# Edits to a minibinder against a Streptosporangiales DUF222 domain-containing protein

Target sequence: MVGNRVMALSDGEAVSALWLVLEQQGSPLDAARLRADEARVAEAAGREDIRAEIGPDEKATPGDAARAALLYLAESDPGTVARAAEIAATGRAERFDPALIGVGALVLIAVRTEFKLERDPEKGWAFKLHHRPMRDSTLGRLISKLIGLYPPP

Starting minibinder: SKVKLTPAQKEYVEKILKLVAEFYEKQGYSKEDREKLVKELREKIYKGLEKDPMYGRYLLFLLEIFLEKGDVENIDEVLEDIKKVADRQ

Backbone model:
């Protein structure tokens, strides 16, 4: 099953596989742009209001967020997710630091139909949700992992 | 090669080639040699994308990451991987 393959990925493999799925969907994903967007996501995820409402299950690694995003994307495109996981597991993914990739930015792209990042002139960057996700859904678990990437001090 | 790339994918390939040209410049290659190497690499990239589109894109992504780090050994290894996929039977 695709889910078992996804959960077996290391952090570097999972982030690489997520990048591949999103690139296959047509997103322009250069590393510099991802890092710039990552800073904005980190600011939004650190806000008290989102943490009070959704909150992480626990502290998350980049791979935790990437694996959760892959499970979410596999609901609509399991074949692409399976192929991306296969490629990432046989490549050179273990030779790079997944922290160099803006995984929060990748997750935001993966869920772009559900919520987006907006600049509030008084508060800075914030998430705007169309609908509150169910806690036990793949989307709810993914958002919990996304917030968990940026634990409070 | 007859591989179909979107305009965004073509732009990304050209961005990578520009970064590779800068890498060759730092390695001491002349302008003439850099242009020849970039032309050859472009041909290998497109051929590899024809043979295995997802793997070819993965290799470009790794190349960008390692070029940004200045990781010469991994840059060289990914460039070799690009050549291998292009030359696959």
């Amino acid at each position: 099953m695709v889910g078992n393959r996804v959960m077996a990925l290391s952090d570097g493999e999972a982030v690489s596989a997520l990048w591949l799925v999103l690139e296959q969907q047509g997103s322009p994903l250069d590393a510099a742009r991802l890092r710039a967007d990552e800073a904005r996501v980190a600011e939004a995820a650190g806000r008290e209001d989102i943490r009070a409402e959704i909150g992480p299950d626990e502290k998350a690694t980049p791979g935790d967020a990437a694996r959760a995003a892959l499970l979410y994307l596999a609901e609509s495109d399991p074949g692409t997710v399976a192929r991306a996981a296969e490629i990432a597991a046989t490549g050179r993914a273990e030779r790079f630091d997944p922290a160099l990739i803006g995984v929060g930015a990748l997750v935001l792209i993966a869920v772009r139909t559900e919520f987006k990042l907006e600049r509030d002139p008084e508060k800075g960057w914030a998430f705007k949700l169309h609908h509150r996700p169910m806690r036990d859904s793949t989307l709810g678990r993914l958002i919990s992992k996304l917030i968990g990437l940026y634990p409070p001090p | 090669s007859k591989v179909k790339l979107t305009p965004a994918q073509k732009e990304y390939v050209e961005k990578i080639l520009k970064l590779v040209a800068e890498f060759y410049e730092k390695q001491g290659y002349s302008k003439e040699d850099r242009e020849k190497l970039v032309k050859e690499l472009r041909e290998k990239i497109y051929k590899g994308l024809e043979k295995d589109p997802m793997y070819g894109r993965y290799l470009l992504f790794l190349l960008e990451i390692f070029l940004e780090k200045g990781d010469v050994e991994n840059i060289d290894e990914v460039l070799e991987d690009i050549k291998k996929v292009a030359d696959r039977q």

All structures and binding outcomes described here came from computational prediction, not from measurement.

## D52T and K69L

D52T with K69L was predicted to impair binding severely. In the starting design, the first incumbent, loop residue D52 formed a salt bridge with target R83, and K69 in helix 3 rested against target L100. Threonine cannot supply that charge, but the candidate could not be placed reliably, leaving the cause unresolved.

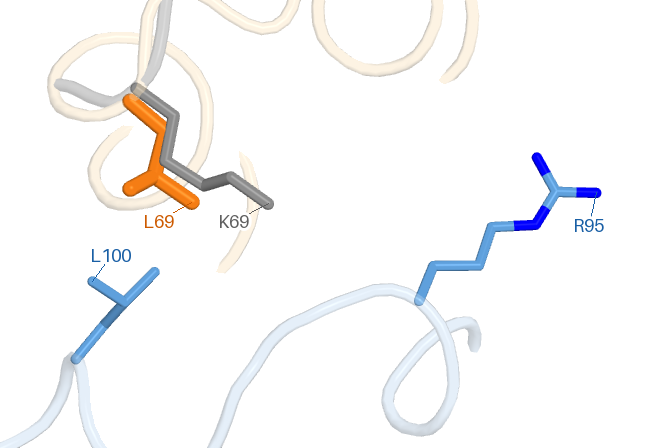
K69L overlaid on the incumbent's pose near target R95 and L100, with the old side chain gray, the new one orange and target residues blue. Each close-up shows one of several predicted models, with close polar atoms joined by dashes; some don't hold up in repeat predictions, and the text doesn't count them.

## N74D and E77R

These helix 4 edits were predicted to be roughly neutral, and the incumbent stayed. D74 replaced a hydrogen bond to target R95 with a salt bridge. R77 gave up salt bridges to target R92 and R95 and put positive charge beside R95. The gain and loss may have offset each other.

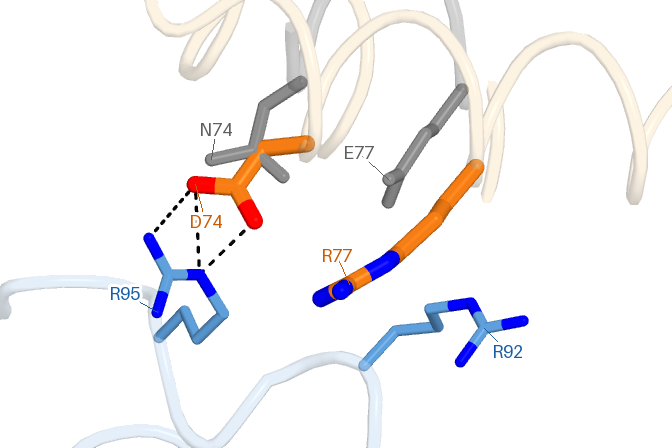
E77R and N74D with target R92 and R95.

## Y55P and V72I

The calculation disfavored Y55P with V72I. P55 made fuller contact with target I87 than tyrosine had, while position 72, in helix 4, had no lasting target contact in either form. These contacts did not explain the decline, although proline may have strained helix 3.

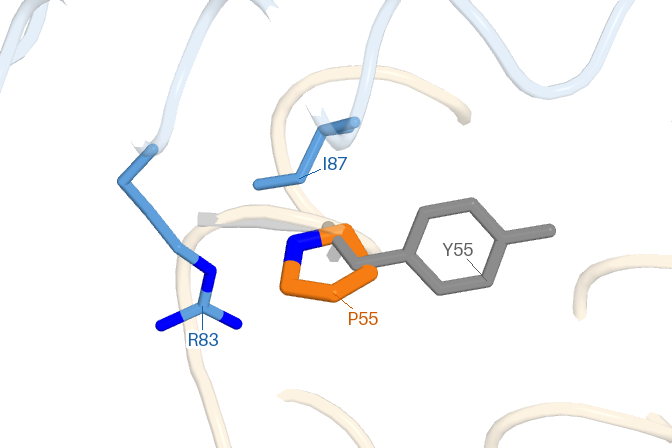
Y55P beside target R83 and I87.

## K15A and D81N

This pair was predicted to weaken binding greatly. K15 in helix 1 had formed a salt bridge with target D30, and D81 in helix 4 with target R92. No dependable complex emerged, plausibly because both replacements were uncharged.

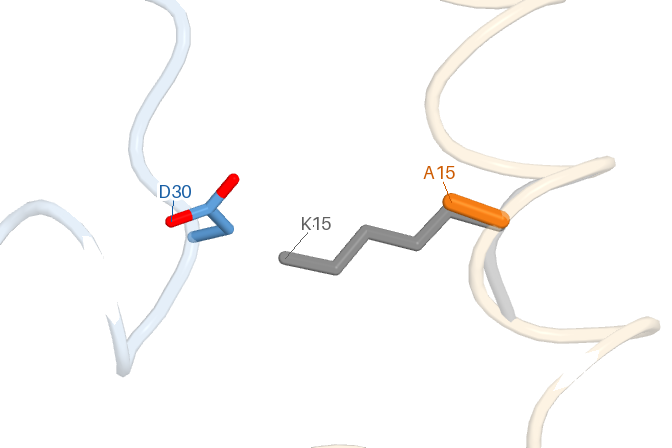
K15A overlaid on the incumbent's pose, with target D30.

## Y58F and F66K

Y58F with F66K, both in helix 3, was strongly disfavored by the calculation, and the binding mode became uncertain. Y58 had contacted target S16, L20, I87 and G91 and hydrogen-bonded to the backbone of R92 and A93; phenylalanine lacks its hydroxyl. F66 had lain against target R95 and F96, where lysine could meet repulsion. Either edit might have been responsible.

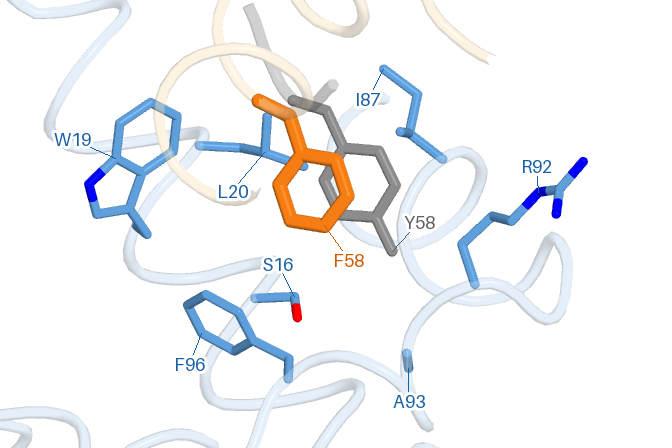
Y58F among target S16, W19, L20, I87, R92, A93 and F96.

## F66M and K69V

Predicted binding was essentially unchanged by F66M with K69V, so the incumbent was retained. M66 lost the phenylalanine's contacts with target R95 and F96 and only grazed R92, while V69 scarcely reached target L100. Binder M54 gained contact with target Q24. The aromatic ring at 66 appeared dispensable in this combination.

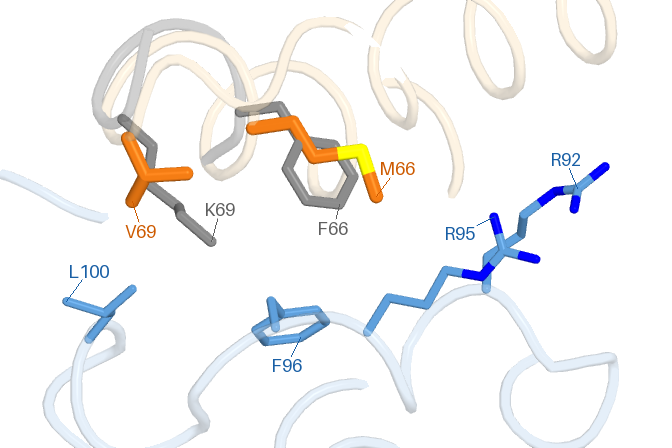
F66M and K69V with target R92, R95, F96 and L100.

## M54T and Y58G

The calculation heavily disfavored M54T with Y58G and yielded no trustworthy placement. M54 in helix 3 had nestled among target L20, R83, A84 and I87, sharing L20 and I87 with binder Y58. Shrinking both side chains probably left this hydrophobic patch unfilled, and glycine may also have loosened the helix.

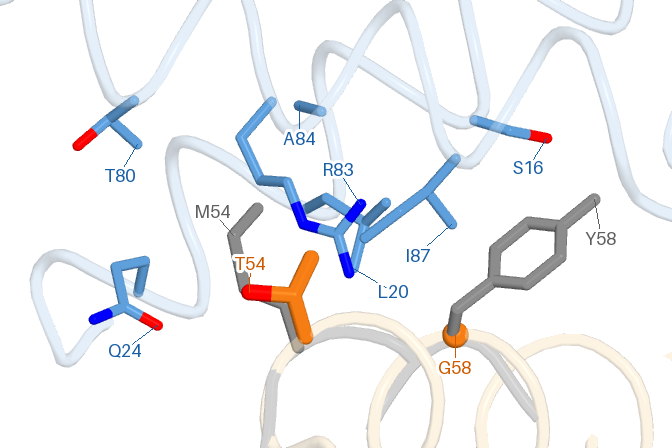
Y58G and M54T overlaid on the incumbent's pose, with target S16, L20, Q24, T80, R83, A84 and I87.

## M54E and E64V

M54E with E64V was predicted to be highly deleterious. The first edit introduced charge at the largely nonpolar site around target L20 and I87. The second removed a helix 3 glutamate that, despite lying near the like-charged target D30, hydrogen-bonded to the backbone of target A31. With no reliable complex, both explanations remained tentative.

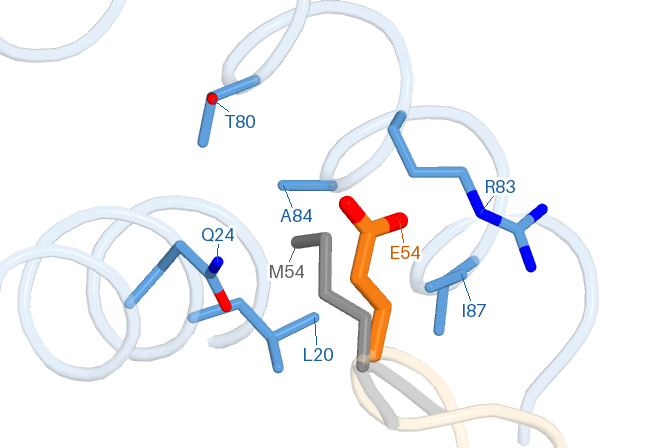
M54E overlaid on the incumbent's pose, with target L20, Q24, T80, R83, A84 and I87.

## K15S and E77P

Together, K15S and E77P were predicted to weaken binding. S15 lost the salt bridge to target D30, and P77 traded those to target R92 and R95 for a marginal contact with R92. Binder E64 also lost its hydrogen bond to target A31. Lost charge pairing was a likely cause, though proline may have disturbed helix 4.

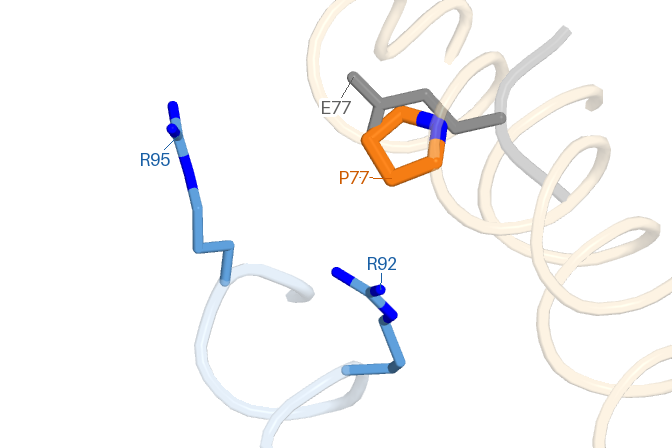
E77P near target R92 and R95.

## Y58R and E64D

A large impairment of binding was predicted for Y58R with E64D, and the candidate found no convincing position. Arginine replaced the ring that had covered target L20 and I87, bringing positive charge near target R92. Aspartate kept the charge at 64 but may have been too short to reach the backbone of target A31.

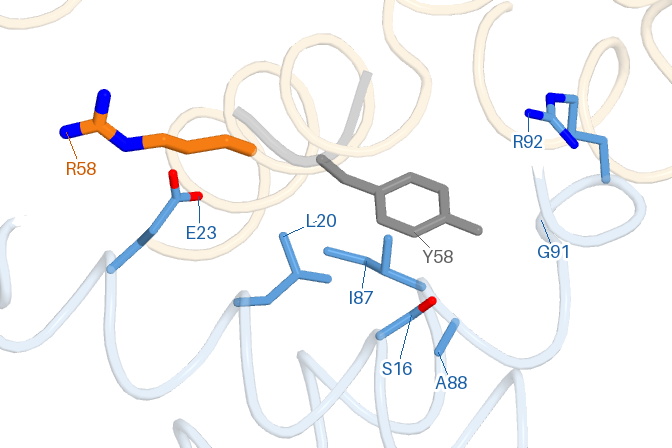
Y58R with target S16, L20, E23, I87, A88, G91 and R92.

## E64K and D81Q

This combination was predicted to be strongly deleterious. Lysine at 64 might have complemented target D30, but it could not accept a backbone hydrogen bond from target A31 as glutamate could. Q81 lacked the charge that had paired with target R92. The modelled complex was too uncertain to separate these effects.

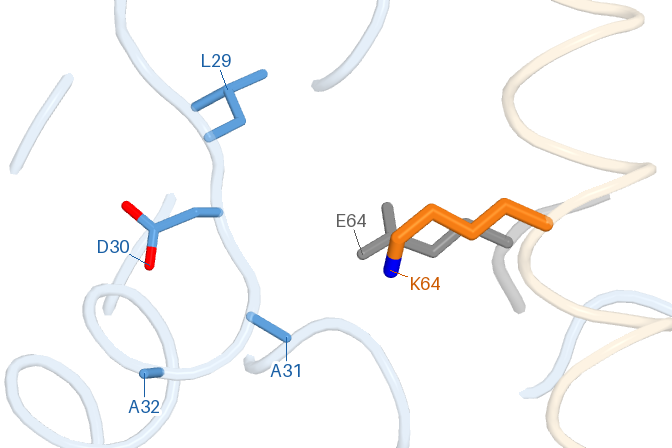
E64K beside target L29, D30, A31 and A32.

## Y12K and I65W

Y12K with I65W was predicted to impair binding. In helix 1, K12 gave up the tyrosine's contacts with target W19 and D30 and merely brushed L29. In helix 3, W65 kept target I101, lost F96 and reached A31 and R35. The binder shifted, perhaps to accommodate the larger ring, and its K15 lost the salt bridge to target D30.

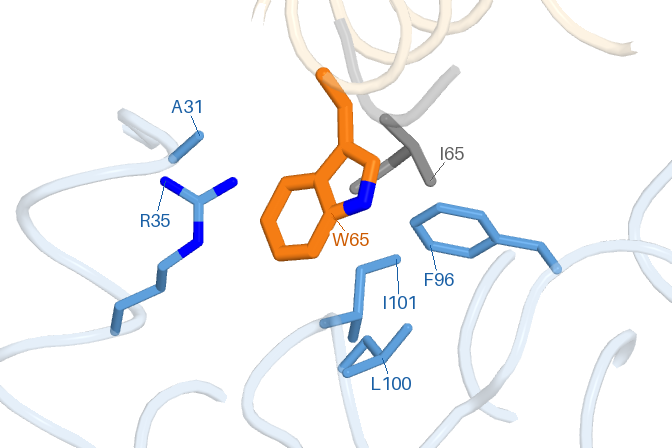
I65W with target A31, R35, F96, L100 and I101.

## N74D and D81S

The calculation disfavored N74D with D81S. D74 again formed a salt bridge with target R95, but S81 kept only a faint contact with target R92, from which binder L62 also separated. Since N74D had appeared in a neutral candidate, the lost salt bridge at 81 was the likelier cause, though it was not tested alone.

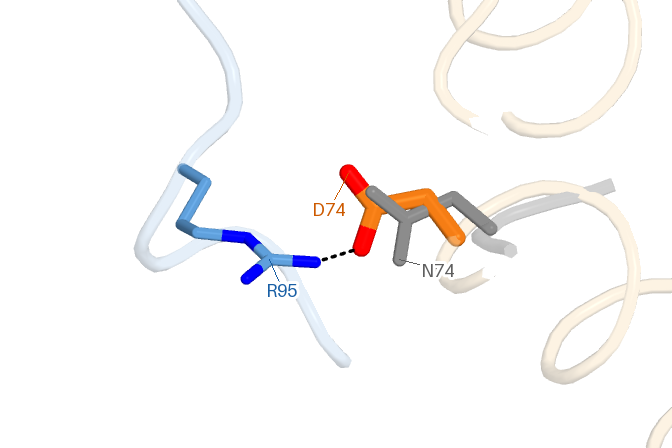
N74D next to target R95.

## Q9K and K69V

Q9K with K69V was predicted to improve binding, and this candidate became the incumbent. K9 in helix 1 made no persistent target contact, whereas glutamine had grazed target E23. V69 kept the contact with target L100. Binder M54 and Y55 gained contacts with target Q24 and I87, respectively, while binder Y12 left target W19 and D30 and binder R57 lost its hydrogen bond to Q24. These mixed changes offered no clear explanation.

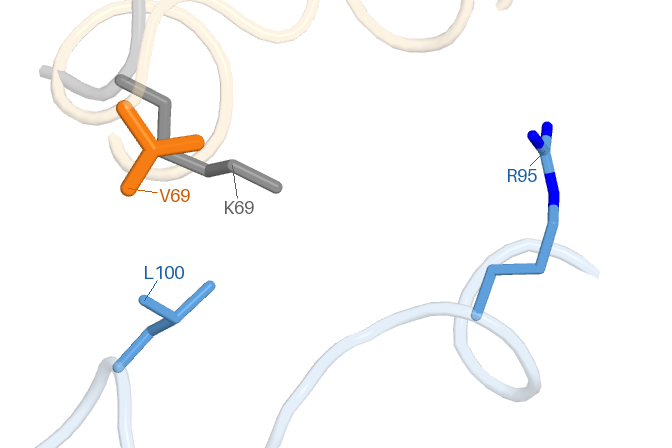
K69V with target R95 and L100.

## F61K and L62E

These adjacent helix 3 edits were predicted to strengthen binding greatly, and both passed into the new incumbent. F61 had contacted target S16, W19 and I101; K61 lay along W19, L20 and E23 and formed a salt bridge with E23. E62 kept the leucine's contact with target R92 and added a salt bridge and a hydrogen bond to its backbone. Both sites apparently suited polar side chains matched to nearby target groups, although neither edit was isolated.

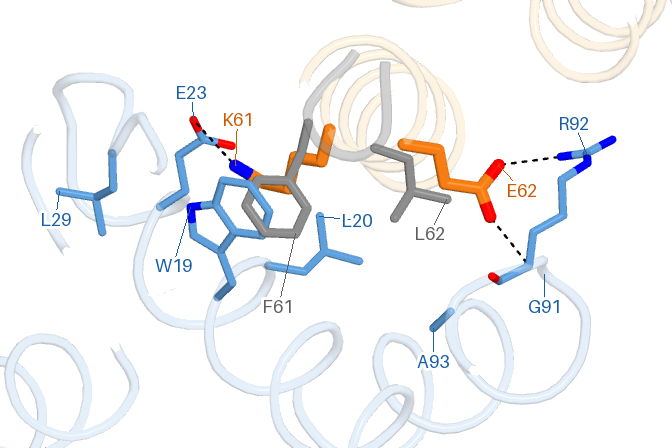
F61K and L62E with target W19, L20, E23, L29, G91, R92 and A93.

## E62F and E77P

E62F with E77P was predicted to weaken binding sharply, and no credible complex was obtained. In the incumbent, both glutamates formed salt bridges with target R92, and E77 also paired with target R95. Neither replacement could do so. E77P had appeared in an earlier disfavored candidate, so the loss could not be assigned to E62F alone.

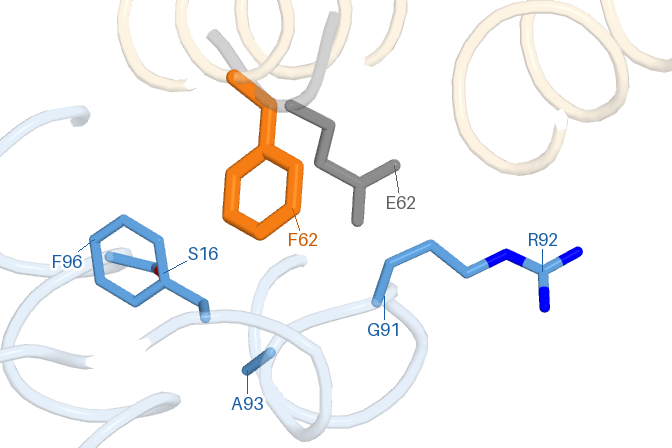
E62F among target S16, G91, R92, A93 and F96.

## K9L and K61N

The calculation favored K9L with K61N, making this candidate the incumbent. L9 retained the contact with target P28 that K9 had acquired, and its nonpolar side chain may have suited the proline ring better. N61 kept target W19, lost L20 and replaced the salt bridge to E23 with a hydrogen bond. Binder R57 likewise exchanged its salt bridge to target E23 for a hydrogen bond to that residue's backbone. A positive charge at 61 thus appeared unnecessary.

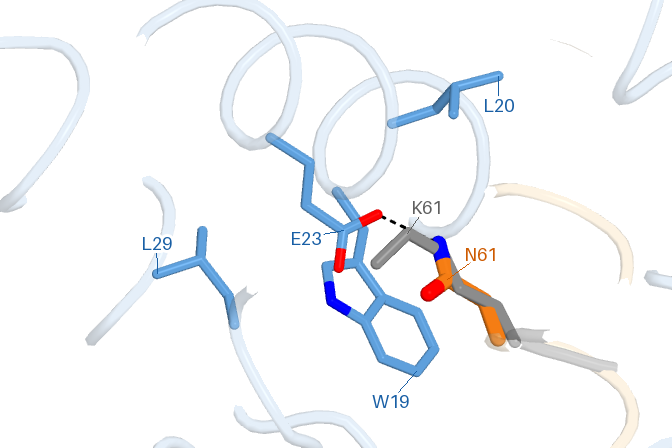
K61N with target W19, L20, E23 and L29.

## Final design and features favored by the target

The last incumbent was the best design overall. It carried Q9L, F61N, L62E and K69V, had a confidently modelled interface, and was predicted to bind far more strongly than the starting design.

Final sequence: SKVKLTPALKEYVEKILKLVAEFYEKQGYSKEDREKLVKELREKIYKGLEKDPMYGRYLLNELEIFLEVGDVENIDEVLEDIKKVADRQ

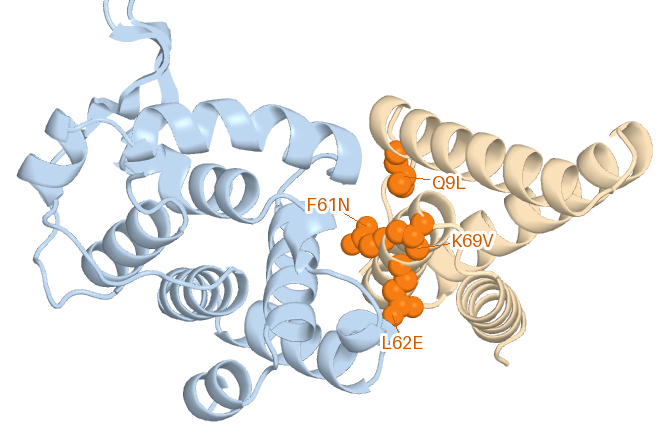
The final complex, with the target pale blue, the binder pale orange and side chains that differ from the start as orange spheres.

Because edits came in pairs, preferences at single positions remained inferences. The predictions favored a hydrophobic center, with binder M54 and Y58 covering target L20 and I87, and binder I65 against target W19, F96 and L100. Beside it, they favored acidic side chains at binder 62, 77 and 81 around target R92 and R95, and a polar residue at 61 able to hydrogen-bond to target E23.

At the edges, the best design kept binder K15 paired with target D30, D52 with target R83, E68 with target R35, and E64 with the backbone of target A31. Leucine at binder 9 against target P28 and valine at 69 were compatible with improved predicted binding. The predictions argued against candidates that put small or charged residues at 54 or 58, tryptophan at 65 or proline in a helix, and against those that replaced K15, D52, E64 or D81.